# Editing a nanobody against an acyl carrier protein

The target is an acyl carrier protein from Fibrobacterota.

Target sequence: MDLPSDEQLLERVQNVAIEILKVKREEVTSGAKFIDDLGADSLDKVTLLMALEDEFKESISDEEAKELTTVGSTVDFIKRKIGGIKQ

Starting nanobody, numbered sequentially along the chain: QVQLQESGGGLVQAGGSLRLSCAASGNISSFDRMGWYRQAPGKEREFVAGIYGDRTYYADSVKGRFTISRDNAKNTVYLQMNSLKPEDTAVYYCAARLKGERENYWGQGTQVTVSS

In silico complex, binder last:
Amino acid sequence: MDLPSDEQLLERVQNVAIEILKVKREEVTSGAKFIDDLGADSLDKVTLLMALEDEFKESISDEEAKELTTVGSTVDFIKRKIGGIKQ
Amino acid sequence: QVQLQESGGGLVQAGGSLRLSCAASGNISSFDRMGWYRQAPGKEREFVAGIYGDRTYYADSVKGRFTISRDNAKNTVYLQMNSLKPEDTAVYYCAARLKGERENYWGQGTQVTVSS
Repeated sequence: MDLPSDEQLLERVQNVAIEILKVKREEVTSGAKFIDDLGADSLDKVTLLMALEDEFKESISDEEAKELTTVGSTVDFIKRKIGGIKQ
Repeated sequence: QVQLQESGGGLVQAGGSLRLSCAASGNISSFDRMGWYRQAPGKEREFVAGIYGDRTYYADSVKGRFTISRDNAKNTVYLQMNSLKPEDTAVYYCAARLKGERENYWGQGTQVTVSS
């Protein structure tokens, strides 16, 4: 499998969010905000960031992490990072 | 019930070093994640460093100067602070999350004052 489908990426991001934030799958919609909707604090967000780096084998800078506000924006970021070809 | 106690704060000149400790007391448990925050006068509390498993993460303002570590046998996390700057002056708080829980435990804070 060369590149994950959008659905596979969403599912993998959802699985990480459920594990790290201890939220229900029903809450982890594409528009769900990690802080406002899923209750993430700063330690949760950095833990989520580290878990996402492990899941997708990608480095995420602090500046890049600023756009990871929702499940959907996270999926979009990962698509660009993986689809943007290794730098 | 878990209680967290920070220690190691104090007054230090710019360029100096301090090592903060955060020891857990109370019930024996495994921590899922641990971190350090700080709050300077008149500012919001900000994240400094975190540890999850073998992974560590640092705010950009402290990368290369601060090192977080832990001793799992003692349920203690450390923050080694080198090359301290007056901008590092703050109350430093330890936060920890027990496995399976959704809320942090917090320490009462330890003052770090860096004079120029």

All structures and effects on binding described here are computed, and none has been tested by experiment.

## 1. G35A

What does G35A, in the nanobody's CDR1, do to binding?

The edit is predicted to be beneficial. Like the glycine, Ala35 only grazes the target's Leu43, and the contact changes lie elsewhere. Nanobody Tyr37 gains a hydrogen bond to target Ser42, and Tyr52 gains packing against target Met50, while Phe47 and Arg102 lose some packing. The methyl group may help indirectly by adjusting the fit. This mutant becomes the parent, the best design so far and the base for further edits.

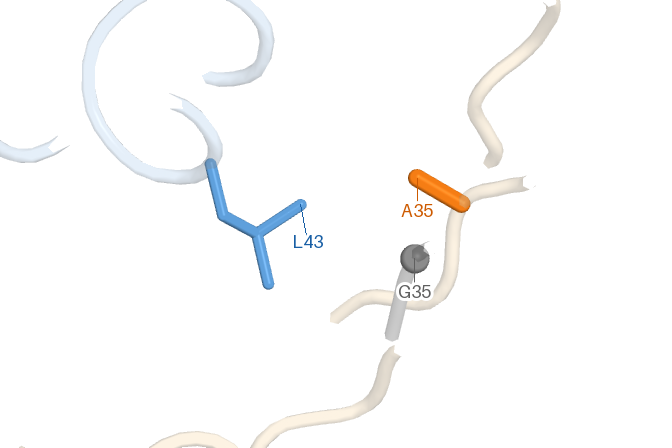
G35A beside target Leu43, with the old side chain gray, the new one orange and target residues blue. Each close-up shows one of several predicted models, with close polar atoms joined by dashes; the text goes by what most predictions agree on, which may be fewer bonds.

## 2. Y58W

How does enlarging an aromatic ring in CDR2 with Y58W affect the design?

The predicted effect is neutral, so the parent stays. Either ring makes only marginal contact with the target's Asp62, which suggests that the extra surface has little to bind. Nanobody Tyr37 loses its hydrogen bond to the backbone of target Leu43, at no evident cost.

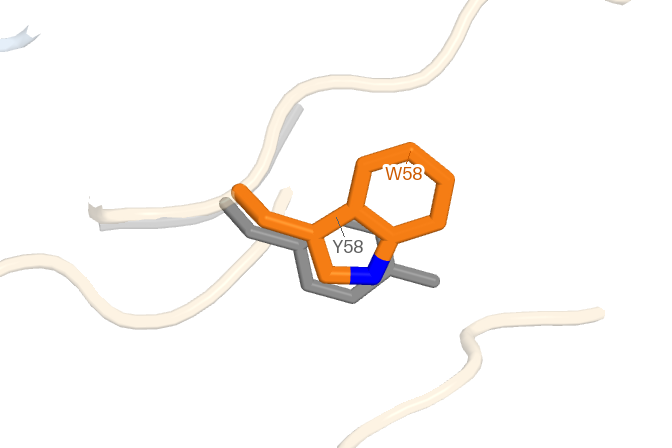
Y58W, with no target residue near enough to draw.

## 3. I51F and R55Y

What happens when I51F and R55Y add aromatic rings to CDR2?

The mutant scores far below the parent and is dropped. In the parent, Ile51 skims the target's Met50, while Arg55 lies against Met50 and forms a salt bridge with target Asp54. The mutant has no reliable modeled binding position. Losing the positive charge could be responsible, as could crowding by Phe51, and the paired edits cannot be separated.

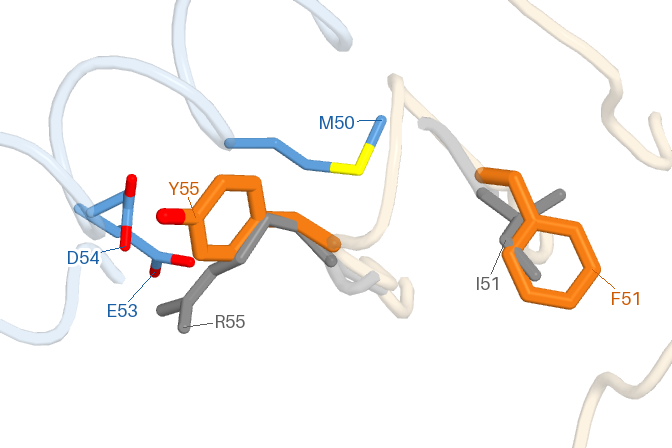
I51F and R55Y laid onto the parent's pose, near target Met50, Glu53 and Asp54.

## 4. G50D

What follows from placing an acid in CDR2 with G50D?

This edit is predicted to diminish binding and is not kept. Gly50 hardly reaches the target's Met50, whereas Asp50 presses against target Val46 and Met50 and hydrogen-bonds to Thr47. Nanobody Arg55 also gains a salt bridge to target Glu19, while Tyr37 loses packing on target Ser42. The new contacts probably fail to repay the cost of fitting a larger, charged group against a mostly hydrophobic patch.

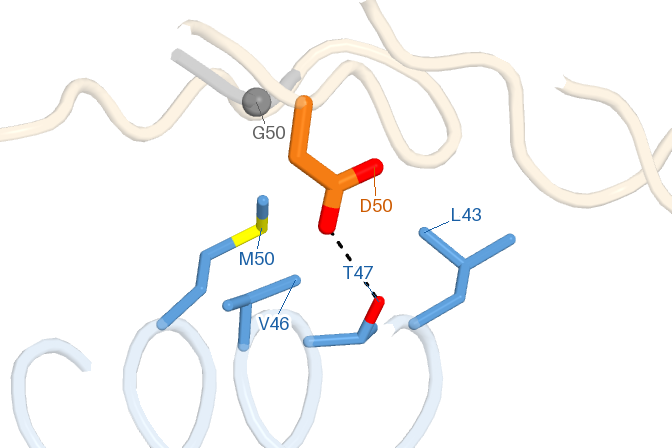
G50D with target Leu43, Val46, Thr47 and Met50.

## 5. R102Y

How does the CDR3 edit R102Y compare with the parent?

It scores above the parent and is carried forward alongside G35A. Arg102 only brushes the target's Leu21, Lys22 and Gly39, and Tyr102 makes no persistent target contact, so no new interaction explains the gain. Removing a positive charge near Lys22 may relieve some repulsion.

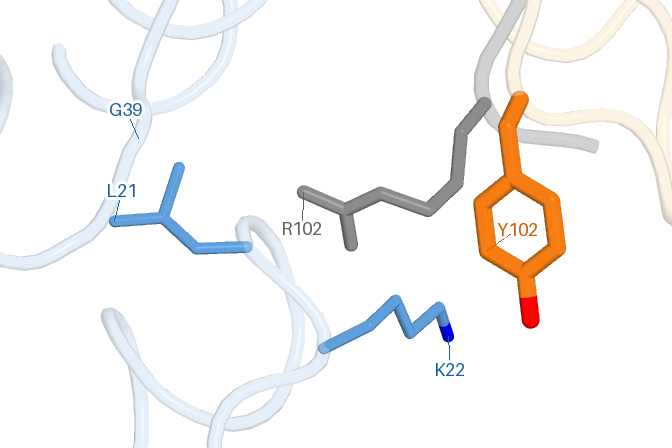
R102Y near target Leu21, Lys22 and Gly39.

## 6. A59I

What is the effect of A59I, which puts a branched side chain in CDR2?

It is predicted to be strongly deleterious and is discarded. Ala59 lies just within reach of the target's Asp62, and Ile59 has no lasting target contact. Nanobody Tyr57 loses its packing on target Glu53 and its hydrogen bond to the Ile60 backbone, and Tyr37 loses its bond to target Ser42. New contacts from nanobody Arg33, Ala35 and Tyr102 do not compensate. The extra bulk may disturb how neighboring residues meet the target.

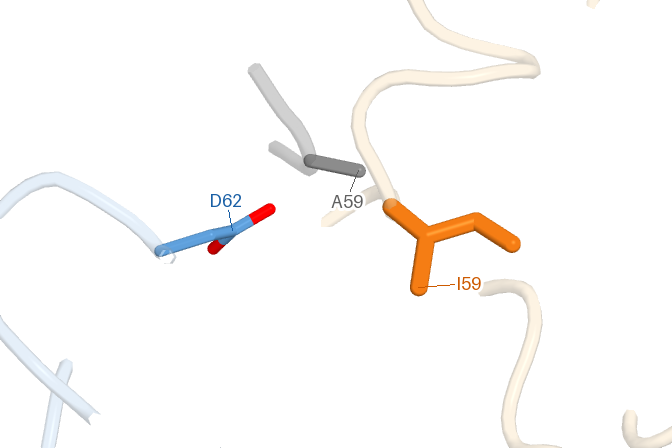
A59I beside target Asp62.

## 7. Y52M

How does the design respond to Y52M in CDR2?

Predicted binding diminishes sharply, and the parent is retained. Tyr52 rests against the target's Ile20, Thr47 and Met50, but with methionine no dependable complex emerges. Although hydrophobic, a flexible methionine may be unable to replace the broad, rigid face of a ring.

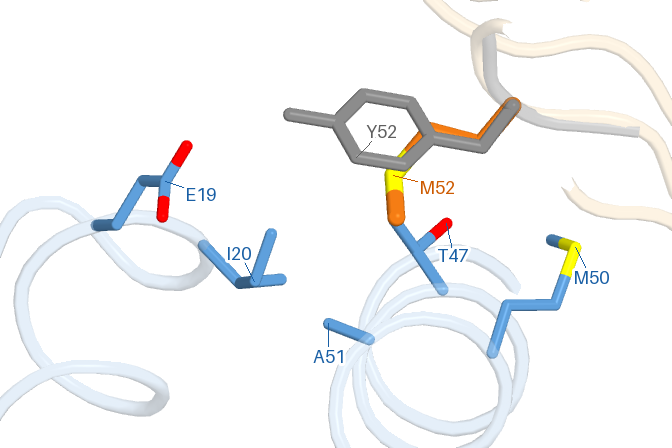
Y52M laid onto the parent's pose, near target Glu19, Ile20, Thr47, Met50 and Ala51.

## 8. Y52L

What about leucine at the same position, Y52L?

This mutant also scores far below the parent and is set aside. The model again cannot place the nanobody with confidence. Leucine is shorter than tyrosine and not flat, so it may cover the target's Ile20, Thr47 and Met50 poorly. Together with Y52M, this suggests that hydrophobicity alone is insufficient here.

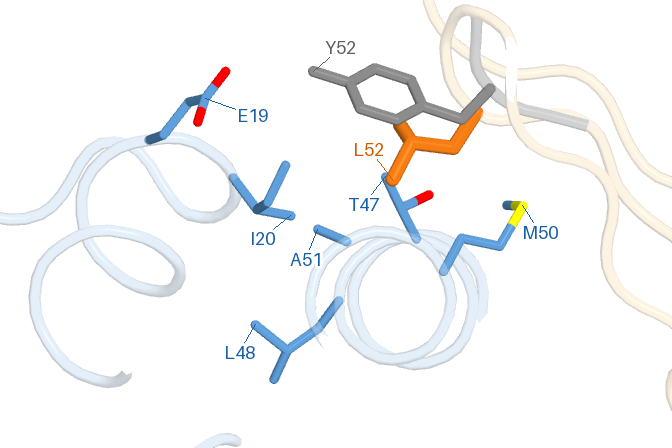
Y52L laid onto the parent's pose, near target Ile20, Thr47, Leu48 and Met50.

## 9. Y58R

What does a positive charge introduced into CDR2 by Y58R do?

The edit is predicted to be neutral and is not adopted. Tyr58 has only a glancing contact with the target's Asp62, and Arg58 forms no stable interaction with it or any other target residue. A complementary charge seems to offer little when it cannot engage its partner.

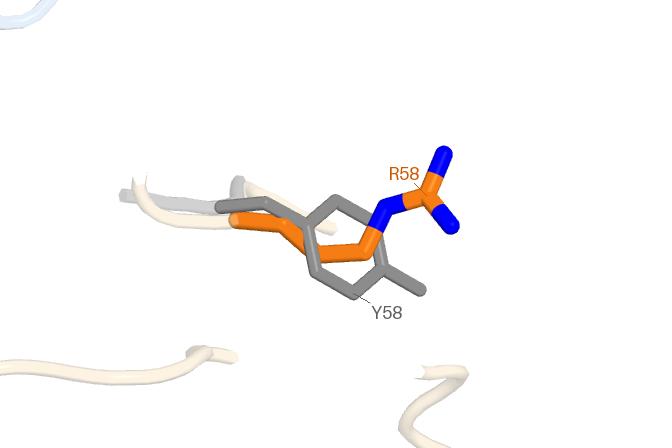
Y58R, with no target residue within drawing range.

## 10. M34L and Y52R

How do M34L in CDR1 and Y52R in CDR2 fare together?

The pair is predicted to be highly deleterious, leaving the parent in place. Met34 has minimal contact with the target's Leu43, whereas Tyr52 covers target Ile20, Thr47 and Met50. No trustworthy binding arrangement is found for the mutant. Given Y52M and Y52L, loss of the ring is the likelier cause, though M34L is not tested alone.

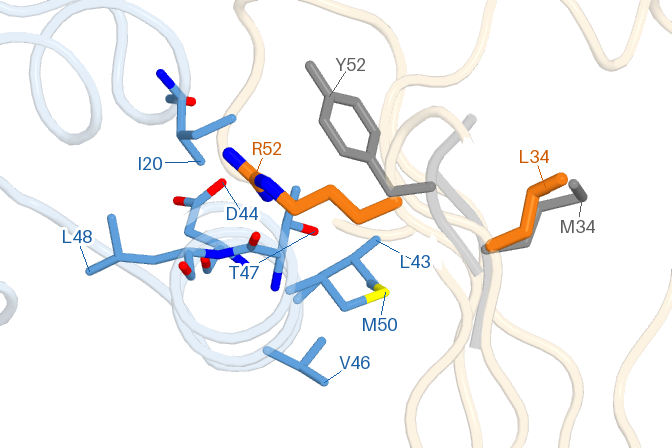
M34L and Y52R laid onto the parent's pose, near target Ile20, Leu43, Thr47 and Met50.

## 11. R55G

What happens when R55G removes a side chain from CDR2?

The mutant scores far below the parent and is rejected. Arg55 packs against the target's Met50 and Asp54 and pairs its charge with Asp54. Gly55 keeps no consistent contact, and the nanobody binds in a different modeled position. The long, positive side chain therefore seems to help anchor the complex, although glycine may also loosen the loop.

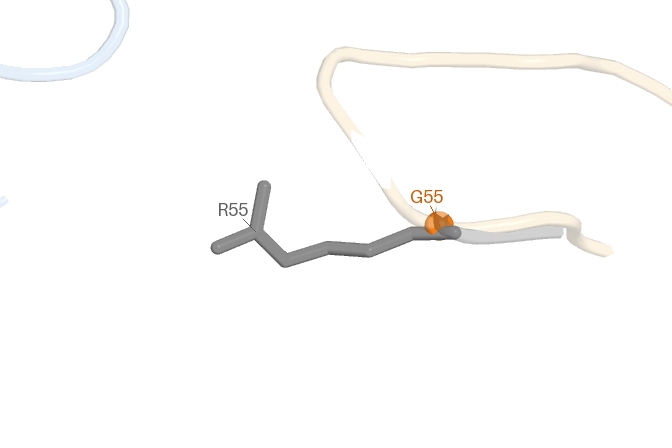
R55G with the parent laid onto the mutant's pose and no target residue close enough to draw.

## 12. R55K and Y57R

What is the combined effect of R55K and Y57R in CDR2?

Together they are predicted to boost binding, and both pass into the new parent. Lys55 preserves the arginine's packing on target Met50 and its salt bridge with Asp54. Tyr57 lies against target Val46, Leu49, Met50 and Glu53, hydrogen-bonding to Asp62 and the Ile60 backbone. Arg57 gives up Val46 but keeps Leu49, Met50 and the backbone bond, and forms salt bridges with Glu53 and Asp62.

Arginine suits this site chemically, with a stem for the hydrophobic residues and a charged tip for the acids. That plausibly explains the gain, but neither edit is isolated.

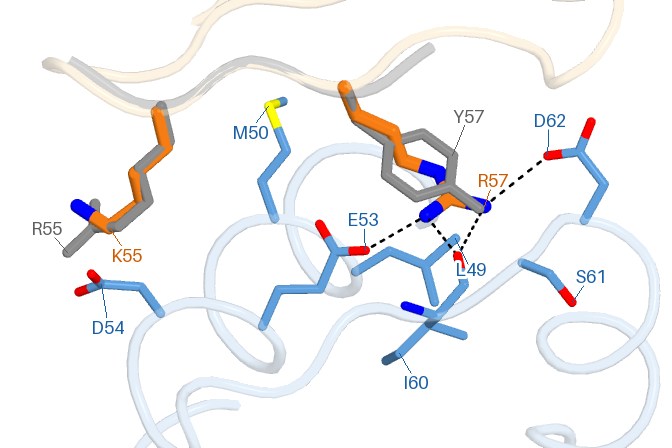
R55K and Y57R with target Leu49, Met50, Glu53, Asp54, Ile60 and Asp62.

## 13. Y52H and A96M

Where do Y52H in CDR2 and A96M in CDR3 leave the design?

The mutant scores about level with the parent, which stays. In this parent, Tyr52 also hydrogen-bonds to the target's Glu19. His52 loses that bond and the Ile20 contact but still rests on target Thr47 and Met50. Met96, like the alanine, scarcely meets target Leu43, and nanobody Tyr102 gains packing on target Lys22. A smaller aromatic ring appears adequate at 52, although the edits could be offsetting each other.

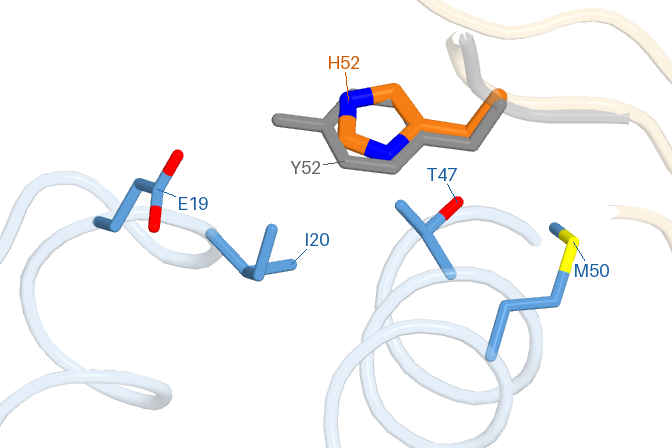
Y52H with target Glu19, Ile20, Thr47 and Met50.

## 14. R57T

How does shortening a CDR2 side chain with R57T affect binding?

The edit is predicted to be deleterious, so Arg57 remains. Thr57 still touches the target's Met50 and hydrogen-bonds to Glu53. It loses the Leu49 packing, the bond to the Ile60 backbone and the salt bridges with Glu53 and Asp62. Both reach and charge probably contribute at this position.

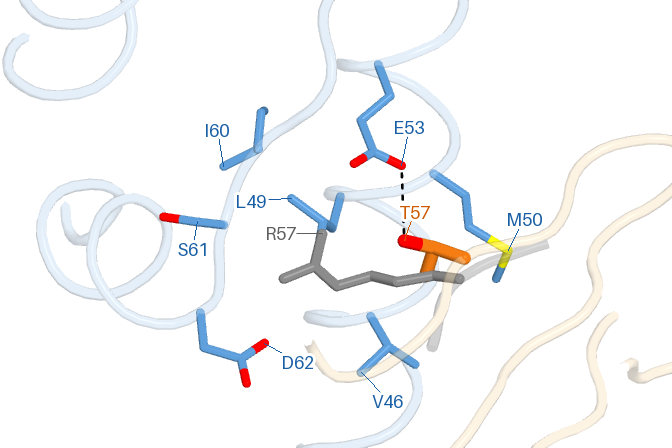
R57T near target Leu49, Met50, Glu53, Ile60 and Asp62.

## 15. G50V and I51L

What comes of the adjacent CDR2 edits G50V and I51L?

They are predicted to diminish binding greatly, and neither is kept. Val50 packs against the target's Leu43 and Met50, while Leu51 loses the isoleucine's faint contact with Met50. Nanobody Tyr52 loses its bond to target Glu19, and Lys55 its packing on target Met50. As with G50D, a side chain at 50 may wedge the surfaces apart, though I51L could share the blame.

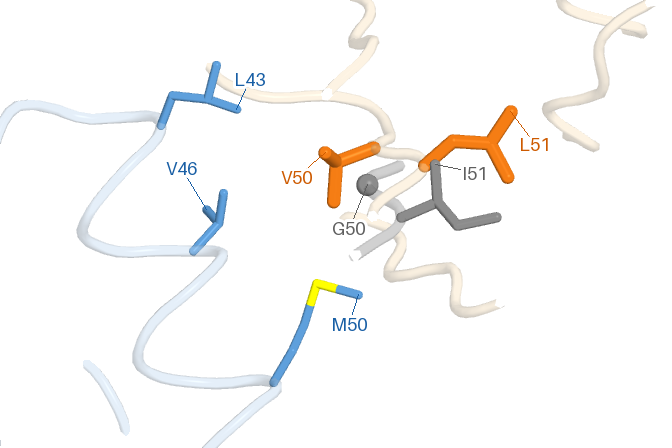
G50V and I51L with target Leu43, Val46 and Met50.

## 16. Y52F

What changes when Y52F removes a hydroxyl group from CDR2?

The predicted effect is neutral, and the parent keeps Tyr52. Phe52 cannot hydrogen-bond to the target's Glu19 but retains the packing on Ile20, Thr47 and Met50. This single edit suggests that the hydroxyl is dispensable and the ring does the work.

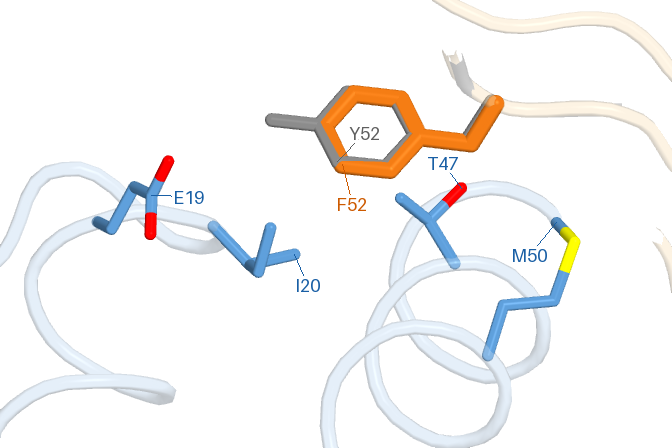
Y52F with target Glu19, Ile20, Thr47 and Met50.

## 17. R33V

How does the hydrophobic replacement R33V in CDR1 fare?

It scores far below the parent and is not retained. Arg33 forms a salt bridge with the target's Asp44, hydrogen-bonds to the Ile20 backbone and lies against Leu43 and Thr47. Val33 keeps only Leu43. Nanobody Arg97 also loses its salt bridge to target Asp41, and Tyr52 and Asp60 lose hydrogen bonds, despite some new packing by Tyr52 and Tyr102. Arg33 thus appears to support a wider polar network.

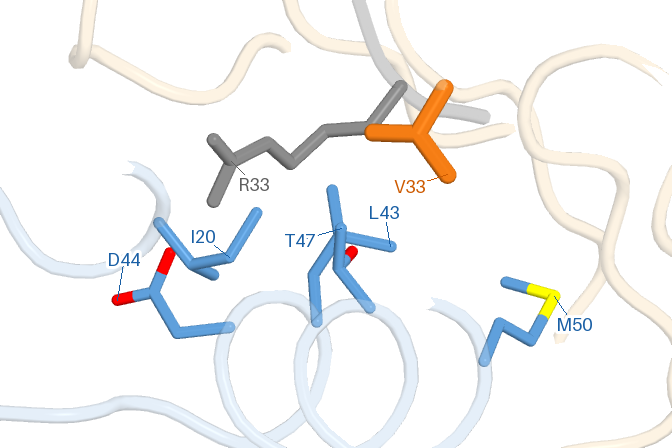
R33V with target Ile20, Leu43, Asp44, Thr47 and Met50.

## What this target wants from a binder

The best design overall is mutant 12, carrying G35A, R55K, Y57R and R102Y. It scores far above the starting nanobody, and its interface is modeled with confidence.

Final sequence: QVQLQESGGGLVQAGGSLRLSCAASGNISSFDRMAWYRQAPGKEREFVAGIYGDKTRYADSVKGRFTISRDNAKNTVYLQMNSLKPEDTAVYYCAARLKGEYENYWGQGTQVTVSS

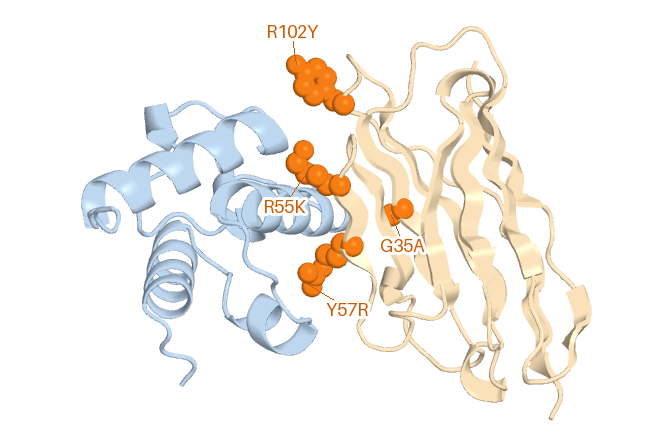
The final complex, with the target pale blue, the nanobody pale orange and the changed side chains as orange spheres.

The predictions favor a binder that covers the target's hydrophobic patch around Leu43, Val46, Leu49 and Met50 and meets the surrounding acids with long, positive side chains. On the nanobody, that means Arg33 for target Asp44, lysine or arginine at 55 for Asp54, and Arg57 for Glu53 and Asp62. Position 52 favors an aromatic ring against target Thr47 and Met50, with tyrosine and phenylalanine about equal.

Other nanobody residues contribute contacts but are never varied. Arg97 pairs with target Asp41 and Asp44, Asn104 bonds to Asp41, and framework Tyr37, Phe47 and Asp60 meet target Ser42, Val46 and Asp62, respectively.

Away from the main contacts, the predictions favor alanine over glycine at nanobody position 35 and tyrosine over arginine at 102, while 58 tolerates both replacements tried. They argue against enlarging Gly50 or Ala59, replacing the ring at 52 with a nonaromatic side chain, and putting short, uncharged residues at 33, 55 or 57.